# Designing a minibinder for a DUF6036 protein

Our target was a DUF6036 domain-containing protein from Myxococcota.

Target sequence: MTLLEQLAGIVRTLDAAGIEYGLVGGLAVAVWGAPRATQDIDLLVRPEAVDPIMAAVEPLGFRFRALPMTFRDGMQLQRVSKLDDGTLLTLDLLLVNENLESVWASRKPLEVSELDGASVWVISREALIQMKAAAGRPQDALDIQNLEEQDR

Starting binder: SPRYSEEEIREFARLYFERWRRDRRRRRNGDDDDDDDFFGRFDFFDNEDDALYYLRQALAALRAQQQ

Computed backbone of the complex, before any changes:
């Protein structure tokens, strides 16, 4: 089963359960028309939706639940994995926190032609760029420093 | 009743670590990271100690769910 077929199954399941989510990460970049190879499905979700999501996707084979992780910047992740014929597929649930509320609010439904036109909730292109910048890429820090040095 | 058999836990751990080693090798060899850590927050995939820590936590969670 392809990664897009896995995404379609997850999305269909979450929609049927009325669970909100926002596609982020490499698949979100691909949906916005800049395809890159990716191995993970990354969803932005409300913290209270984590347990319902894990229960809803378990029948799809996502039954290997890692402990929640907290990164150095305070971001929280719940990972669930699926063993698919010698392949490990990973669904990462990124928990919305105060710093991610604007990214959450940017979600919009996009029709994905590779999924027979099914709609997927995806964070905006601008929010994707902001998340990449906030990941601490040196480019963004240098841009801020250069602007401040010009004003002095 | 156990949620995971011992065979499933071993297969999960094997595939997880193989994936981590493959991803780390690509980054260290200068291959373009097609889905690099888009958030940048997952740089722990480049750090062996963080990967081992995560693997231990994942295995502990899987085994705890068997009780």
């Amino acid at each position: 089963m392809t990664l897009l077929e896995q995404l379609a199954g997850i999305v269909r399941t979450l929609d049927a359960a009325g669970i909100e989510y926002g596609l982020v990460g490499g698949l979100a970049v691909a949906v916005w028309g800049a395809p890159r190879a990716t191995q993970d499905i990354d969803l932005l979700v409300r913290p209270e939706a984590v347990d319902p999501i894990m229960a809803a996707v378990e029948p799809l084979g996502f039954r290997f639940r890692a402990l929640p992780m907290t990164f150095r910047d305070g971001m929280q992740l719940q990972r669930v994995s699926k063993l698919d014929d010698g392949t490990l597929l990973t669904l990462d649930l990124l928990l919305v926190n105060e710093n991610l509320e604007s990214v959450w609010a940017s979600r919009k439904p996009l029709e994905v032609s590779e999924l027979d036109g099914a709609s997927v909730w995806v964070i905006s292109r601008e929010a994707l760029i902001q998340m990449k910048a906030a990941a601490g890429r040196p480019q963004d820090a240098l841009d801020i420093q250069n602007l401040e040095e010009q004003d002095r | 009743s156990p949620r995971y058999s011992e065979e499933e836990i071993r297969e999960f751990a094997r595939l997880y670590f193989e994936r981590w080693r493959r991803d780390r090798r690509r980054r260290r060899n200068g291959d373009d990271d097609d889905d690099d850590d888009f958030f940048g927050r997952f740089d722990f995939f480049d750090n062996e100690d963080d990967a081992l820590y995560y693997l231990r936590q994942a295995l502990a969670a899987l085994r705890a769910q068997q009780q």

Every structure and outcome here came from computer predictions of the interface, not from measurements.

## The first helix and its neighbours

We began with p.Arg19His, p.Asp32Trp and p.Asp34Phe in the binder, and this variant ranked worse than the starting design. Binder Arg19 had formed a salt bridge with target Asp40, and binder Asp34 another with target Arg36. Losing those charge pairs may have hurt, but the variant could not be placed reliably on the target.

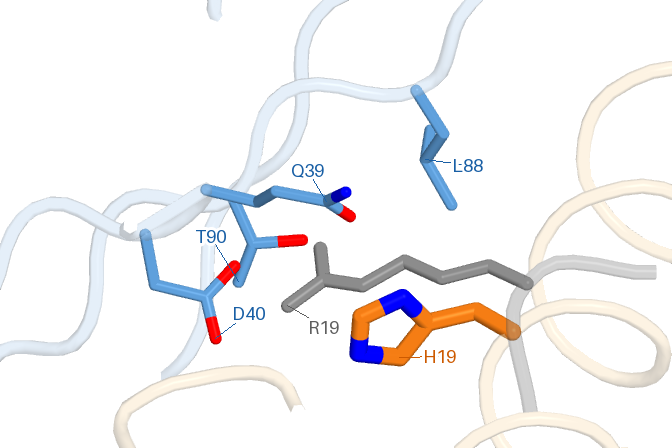
The p.Arg19His site, with the old side chain gray, the new one orange, and target Gln39, Asp40, Leu88 and Thr90 blue. Only one of the repeated predictions is pictured each time, with dashes for its possible hydrogen bonds; the text goes by what most predictions agree on, which may be fewer bonds.

With p.Phe12His, p.Ala61Val and p.Leu62Lys, predicted binding was weaker. Binder Phe12 and Leu62 had both rested against target Phe64, and binder Ala61 against target Leu67. Polar replacements plausibly suited this greasy surface poorly, although no dependable arrangement emerged to show it.

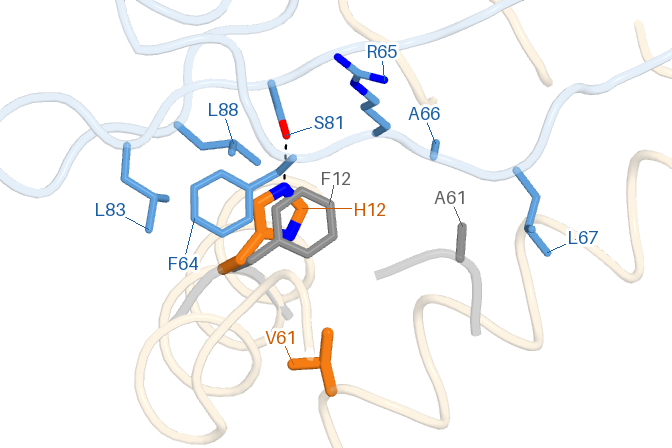
Mutations p.Phe12His and p.Ala61Val, with target residues including Phe64, Leu67 and Leu88.

## The binder's loops

The combination of p.Arg3Tyr, p.Arg26His and p.Asp34Val ranked about the same and was not kept. The binder shifted, giving up salt bridges from its Arg3, Glu8 and Asp34 to target Glu58, Arg63 and Arg36, respectively. Binder position 26 had no stable partner either way. Apparently those bridges were dispensable in this setting.

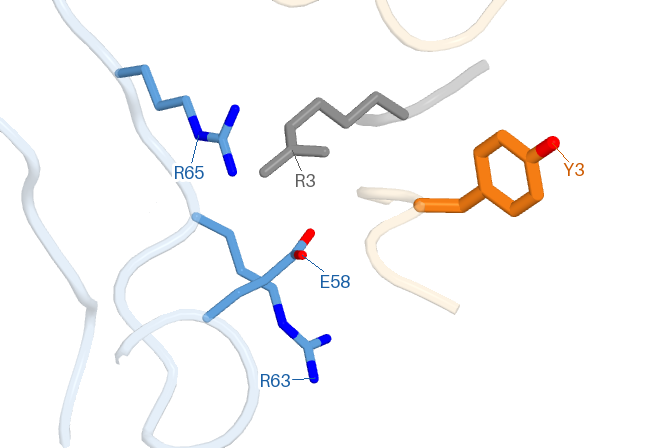
Mutation p.Arg3Tyr, with target Glu58, Arg63 and Arg65.

Next came p.Asp32Trp, p.Asp36Gln and p.Phe44Met, which left predicted binding essentially unchanged. The flexible methionine preserved the contact with target Phe71 and also reached target Met69, while the new tryptophan and glutamine found no lasting partners. We stayed with the starting design.

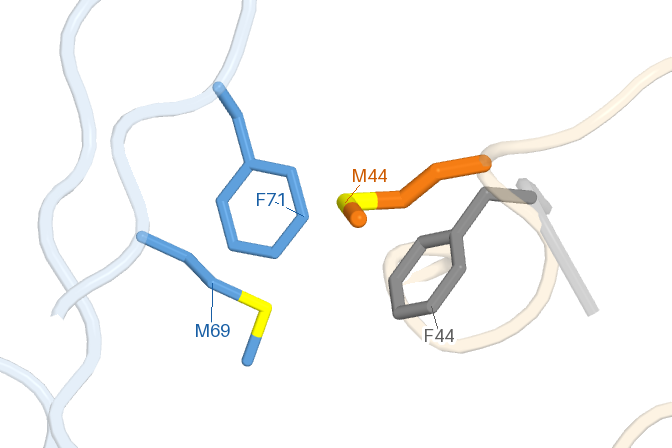
Mutation p.Phe44Met, with target Met69 and Phe71.

## Along the target from Arg63 to Met69

On its own, p.Gln57Ile ranked worse. The glutamine, in the binder's second helix, had leaned on target Leu67. You might expect isoleucine to suit a leucine neighbour, yet the modelled complex became uncertain, and that contact did not explain why.

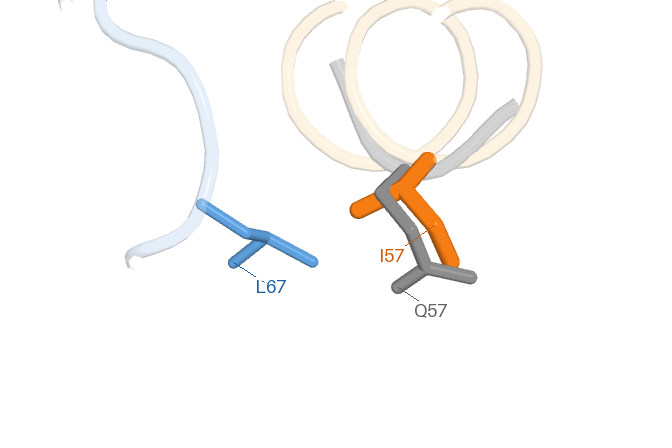
The p.Gln57Ile variant laid onto the earlier design's pose, with target Leu67.

In the first helix, p.Glu8Leu made predicted binding weaker. The glutamate had paired with target Arg63 and lain against target Phe64. Leucine offered no negative charge, which may have mattered, but its contacts could not be assigned with confidence.

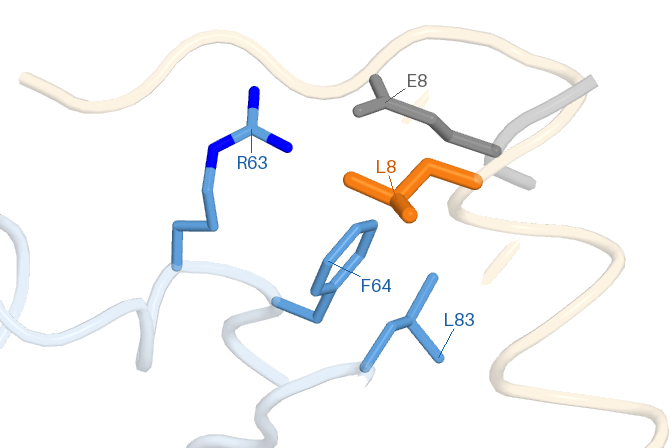
The p.Glu8Leu variant laid onto the earlier design's pose, with target Arg63, Phe64 and Leu83.

Then came p.Tyr4Leu, p.Tyr54Trp and p.Ala58Thr, which together ranked far better and became the best design so far. Binder Leu4 stayed against target Arg63 and Phe64, without the tyrosine's hydrogen bond. Binder Trp54 spread from target Met69 onto Ala66 and Leu67. And where alanine had made no consistent contact, binder Thr58 touched target Ala66 and hydrogen-bonded to the backbone of target Leu67. Fuller coverage of this stretch probably helped, though we could not credit any one mutation.

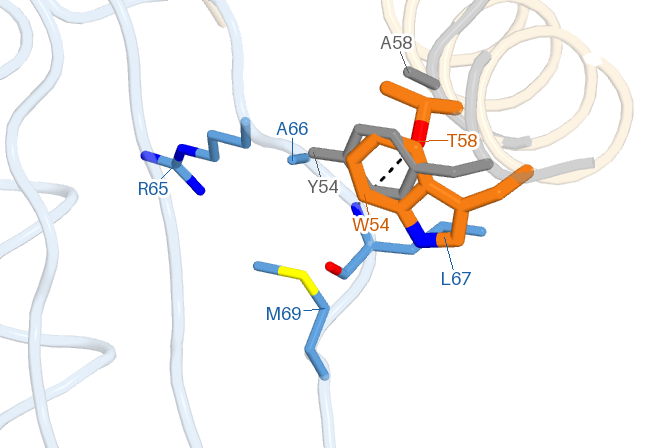
Mutations p.Tyr54Trp and p.Ala58Thr, with the old binder laid onto the new pose beside target Ala66, Leu67 and Met69.

Against that design, p.Phe12His, p.Asp35Pro and p.Trp54Phe ranked worse. Binder Phe54 kept the tryptophan's partners, and binder Pro35 met target Ala37 and Thr38. Binder His12, however, left target Leu88 for Lys82 and Leu83, and binder Glu8 lost its contacts. Histidine at position 12 had now appeared in two setbacks, though never alone.

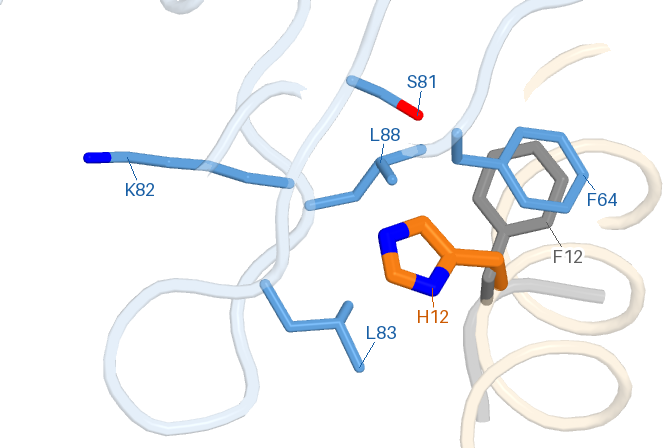
Mutation p.Phe12His, with target Phe64, Ser81, Lys82, Leu83 and Leu88.

Under p.Ile9Phe alone, predicted binding was far weaker. This first-helix isoleucine had only grazed target Phe64, and phenylalanine made no persistent contact. So small a difference hardly accounted for the loss; perhaps the larger ring disturbed the binder's own packing.

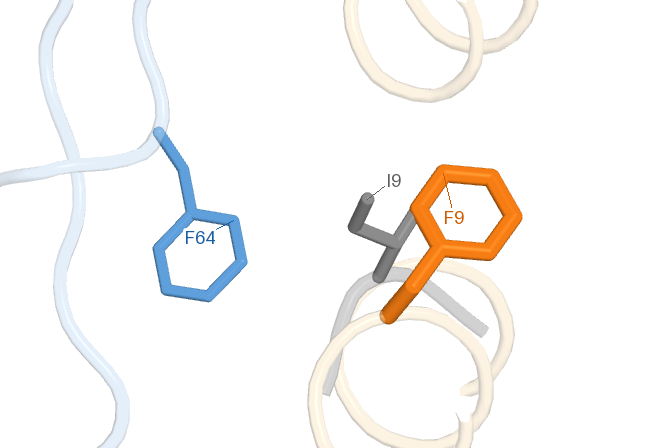
Mutation p.Ile9Phe, with target Phe64.

The reversal p.Trp54Tyr ranked better and gave us a new best design so far. Tyrosine gave up target Ala66 but still covered target Leu67 and Met69, adding a hydrogen bond to that leucine's backbone. The binder also moved, and the backbone of its Gly40 bonded to target Asp42 and Asp92. A ring carrying a hydroxyl seemed to suit this mix of greasy side chains and exposed backbone. Notice that only p.Tyr4Leu and p.Ala58Thr now separated us from the start, so that pair delivered a large gain without tryptophan.

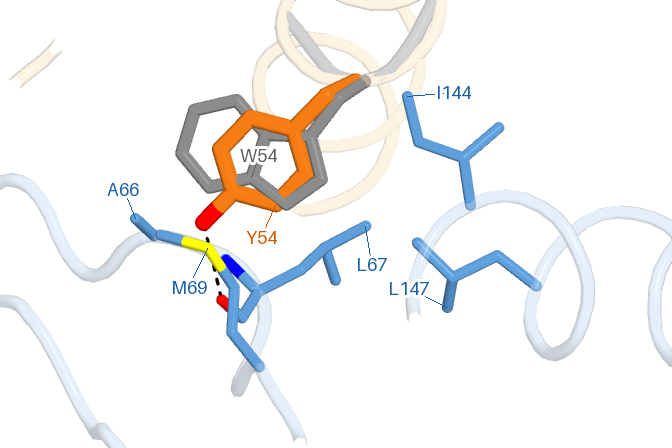
Mutation p.Trp54Tyr, with the old binder laid onto the new pose beside target Leu67, Met69 and Leu147.

## The target's strands and the binder's long loop

With p.Tyr16Arg, p.Arg19Tyr and p.Asp34Glu, the design ranked far worse. Binder Tyr16 had hydrogen-bonded to target Arg79; arginine instead put two positive charges together. Binder Tyr19 could not keep the salt bridge to target Asp40, and binder Glu34 merely brushed target Ala37. The poorer charge matching, along with a shift of the binder, may have outweighed new hydrogen bonds to target Thr90 and Leu88.

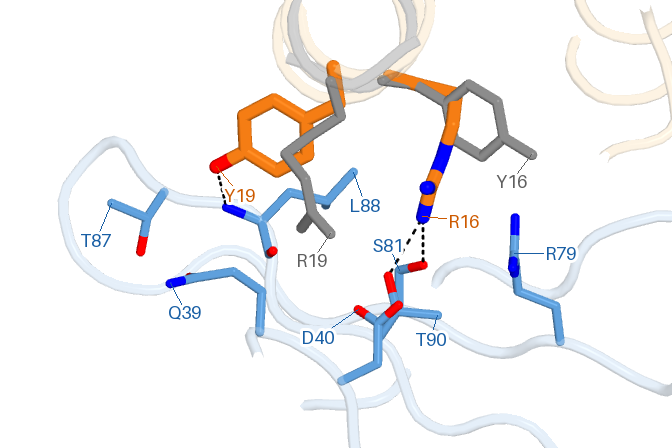
Mutations p.Tyr16Arg and p.Arg19Tyr, with target residues including Asp40, Arg79, Leu88 and Thr90.

Combining p.Phe12Glu, p.Asp36Tyr and p.Phe39Arg left predicted binding much weaker. Binder Phe39 had nestled among target Gly25, Asp42, Leu94 and Met131, and binder Phe12 among target Phe64, Ser81 and Leu88, while binder Asp36 had been peripheral. Putting charges into two largely hydrophobic sites was a likely cause, though we had no trustworthy complex to inspect.

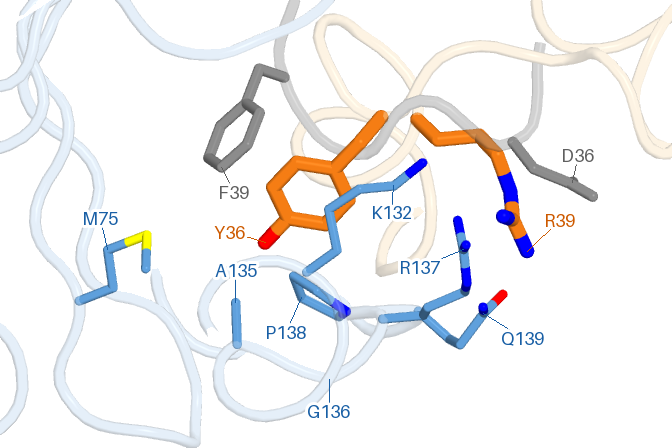
Mutations p.Phe39Arg and p.Asp36Tyr laid onto the earlier design's pose, with target residues including Met75, Lys132 and Arg137.

The variant carrying p.Glu8Met, p.Phe12Trp and p.Phe42Asp ranked worse. Binder Met8 and Trp12 each retained only target Phe64. In the loop, aspartate abandoned the phenylalanine's packing against target Arg79, Leu88 and Thr90. The binder also shifted, bringing its Asp36 near target Asp40 and Asp42, so both lost packing and repulsion could have contributed.

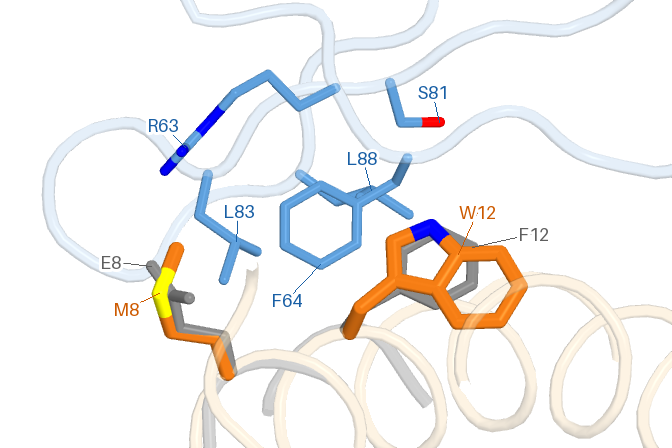
Mutations p.Phe12Trp and p.Glu8Met, with target Arg63, Phe64, Ser81, Leu83 and Leu88.

## Both helices around target Phe64

Together, p.Glu8Asn, p.Asp46Thr and p.Ala51Pro ranked far worse. Binder positions 46 and 51 had held no regular target contact, and the variant's placement was unresolved. Proline may have disrupted the second helix, while asparagine removed the charge facing target Arg63.

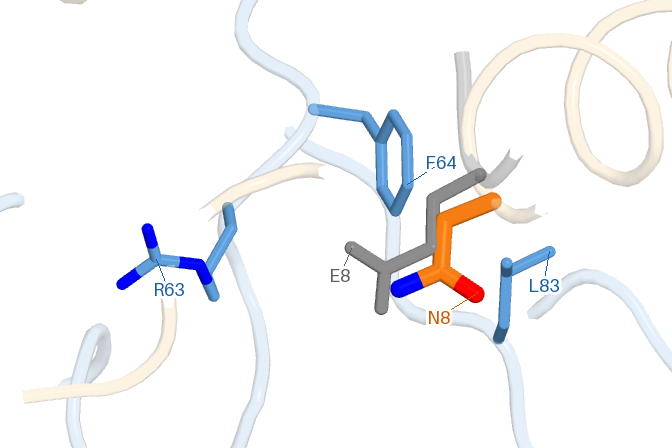
Mutation p.Glu8Asn, with target Arg63, Phe64 and Leu83.

After p.Glu8Asp, p.Asp36Glu and p.Thr58Ile, predicted binding held roughly level, and the mutations were not carried forward. The shorter binder Asp8 lost the bridge to target Arg63, and binder Glu36 remained at the margin. Binder Ile58 lay against target Ala66 and Leu67 without threonine's hydrogen bond. Neither polar link, then, appeared essential.

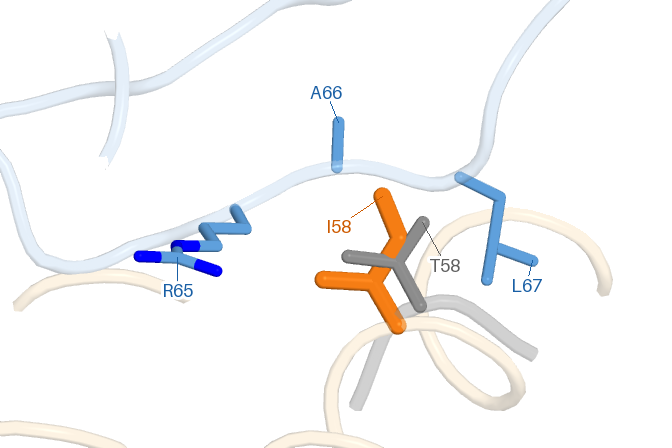
Mutation p.Thr58Ile, with target Arg65, Ala66 and Leu67.

With p.Glu11Ala, p.Phe12Tyr and p.Leu62Ile, predicted binding was stronger, and all three were kept. Binder Ala11 largely withdrew from target Leu83, binder Tyr12 preserved the contacts with target Phe64, Ser81 and Leu88, and binder Ile62 held target Phe64 while releasing Arg65. Farther away, binder Phe45 and Tyr53 gained target Asp143 and Leu147, respectively, as binder Glu8 lost its contacts. The local changes did not explain the gain; the added packing elsewhere might have.

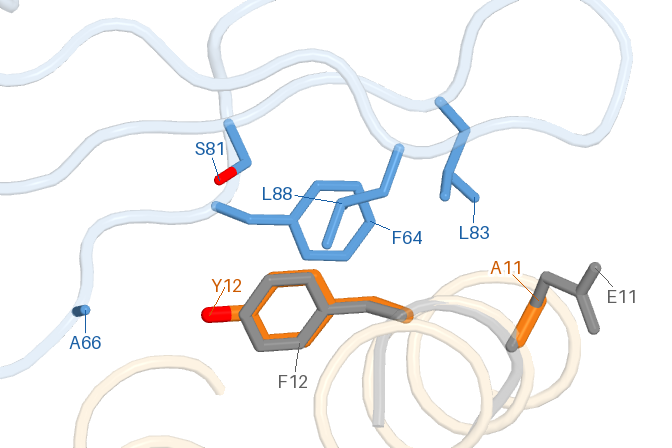
Mutations p.Phe12Tyr and p.Glu11Ala, with target Phe64, Ala66, Ser81, Leu83 and Leu88.

## The whole interface

That variant was the best overall. Carrying p.Tyr4Leu, p.Glu11Ala, p.Phe12Tyr, p.Ala58Thr and p.Leu62Ile, it ranked far better than the start, with a confidently predicted interface.

Final binder: SPRLSEEEIRAYARLYFERWRRDRRRRRNGDDDDDDDFFGRFDFFDNEDDALYYLRQTLAAIRAQQQ

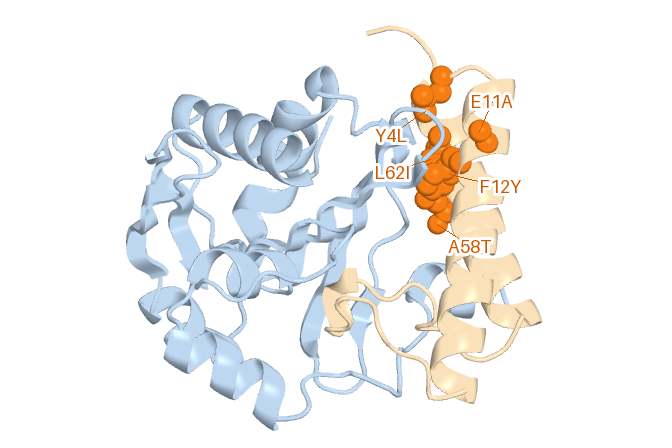
The final complex, with the target pale blue, the binder pale orange and the side chains changed from the start as orange spheres.

So what did this target want? Along its stretch from Arg63 to Met69, the predictions favored close, largely hydrophobic packing: binder Leu4 and Thr58 as a pair, tyrosine over tryptophan at 54, and leucine or isoleucine at 62. Between target Phe64 and Leu88, they favored phenylalanine or tyrosine at binder position 12.

The best design also matched binder Tyr16 to target Arg79 and binder Arg19 to target Asp40. Its loop phenylalanines supplied broad packing, notably Phe39 against target Leu94 and Met131, and Phe42 against target Arg79 and Leu88, although these positions were changed only in combinations.

As for what to avoid in the binder, the predictions went directly against leucine at 8, phenylalanine at 9 and isoleucine at 57. Position 8 fared best when acidic, even without its salt bridge. More tentatively, since other mutations came along, they disfavored histidine, tryptophan or glutamate at 12, charges at 16, 39, 42 or 62, loss of Arg19, and proline at 51 in the second helix.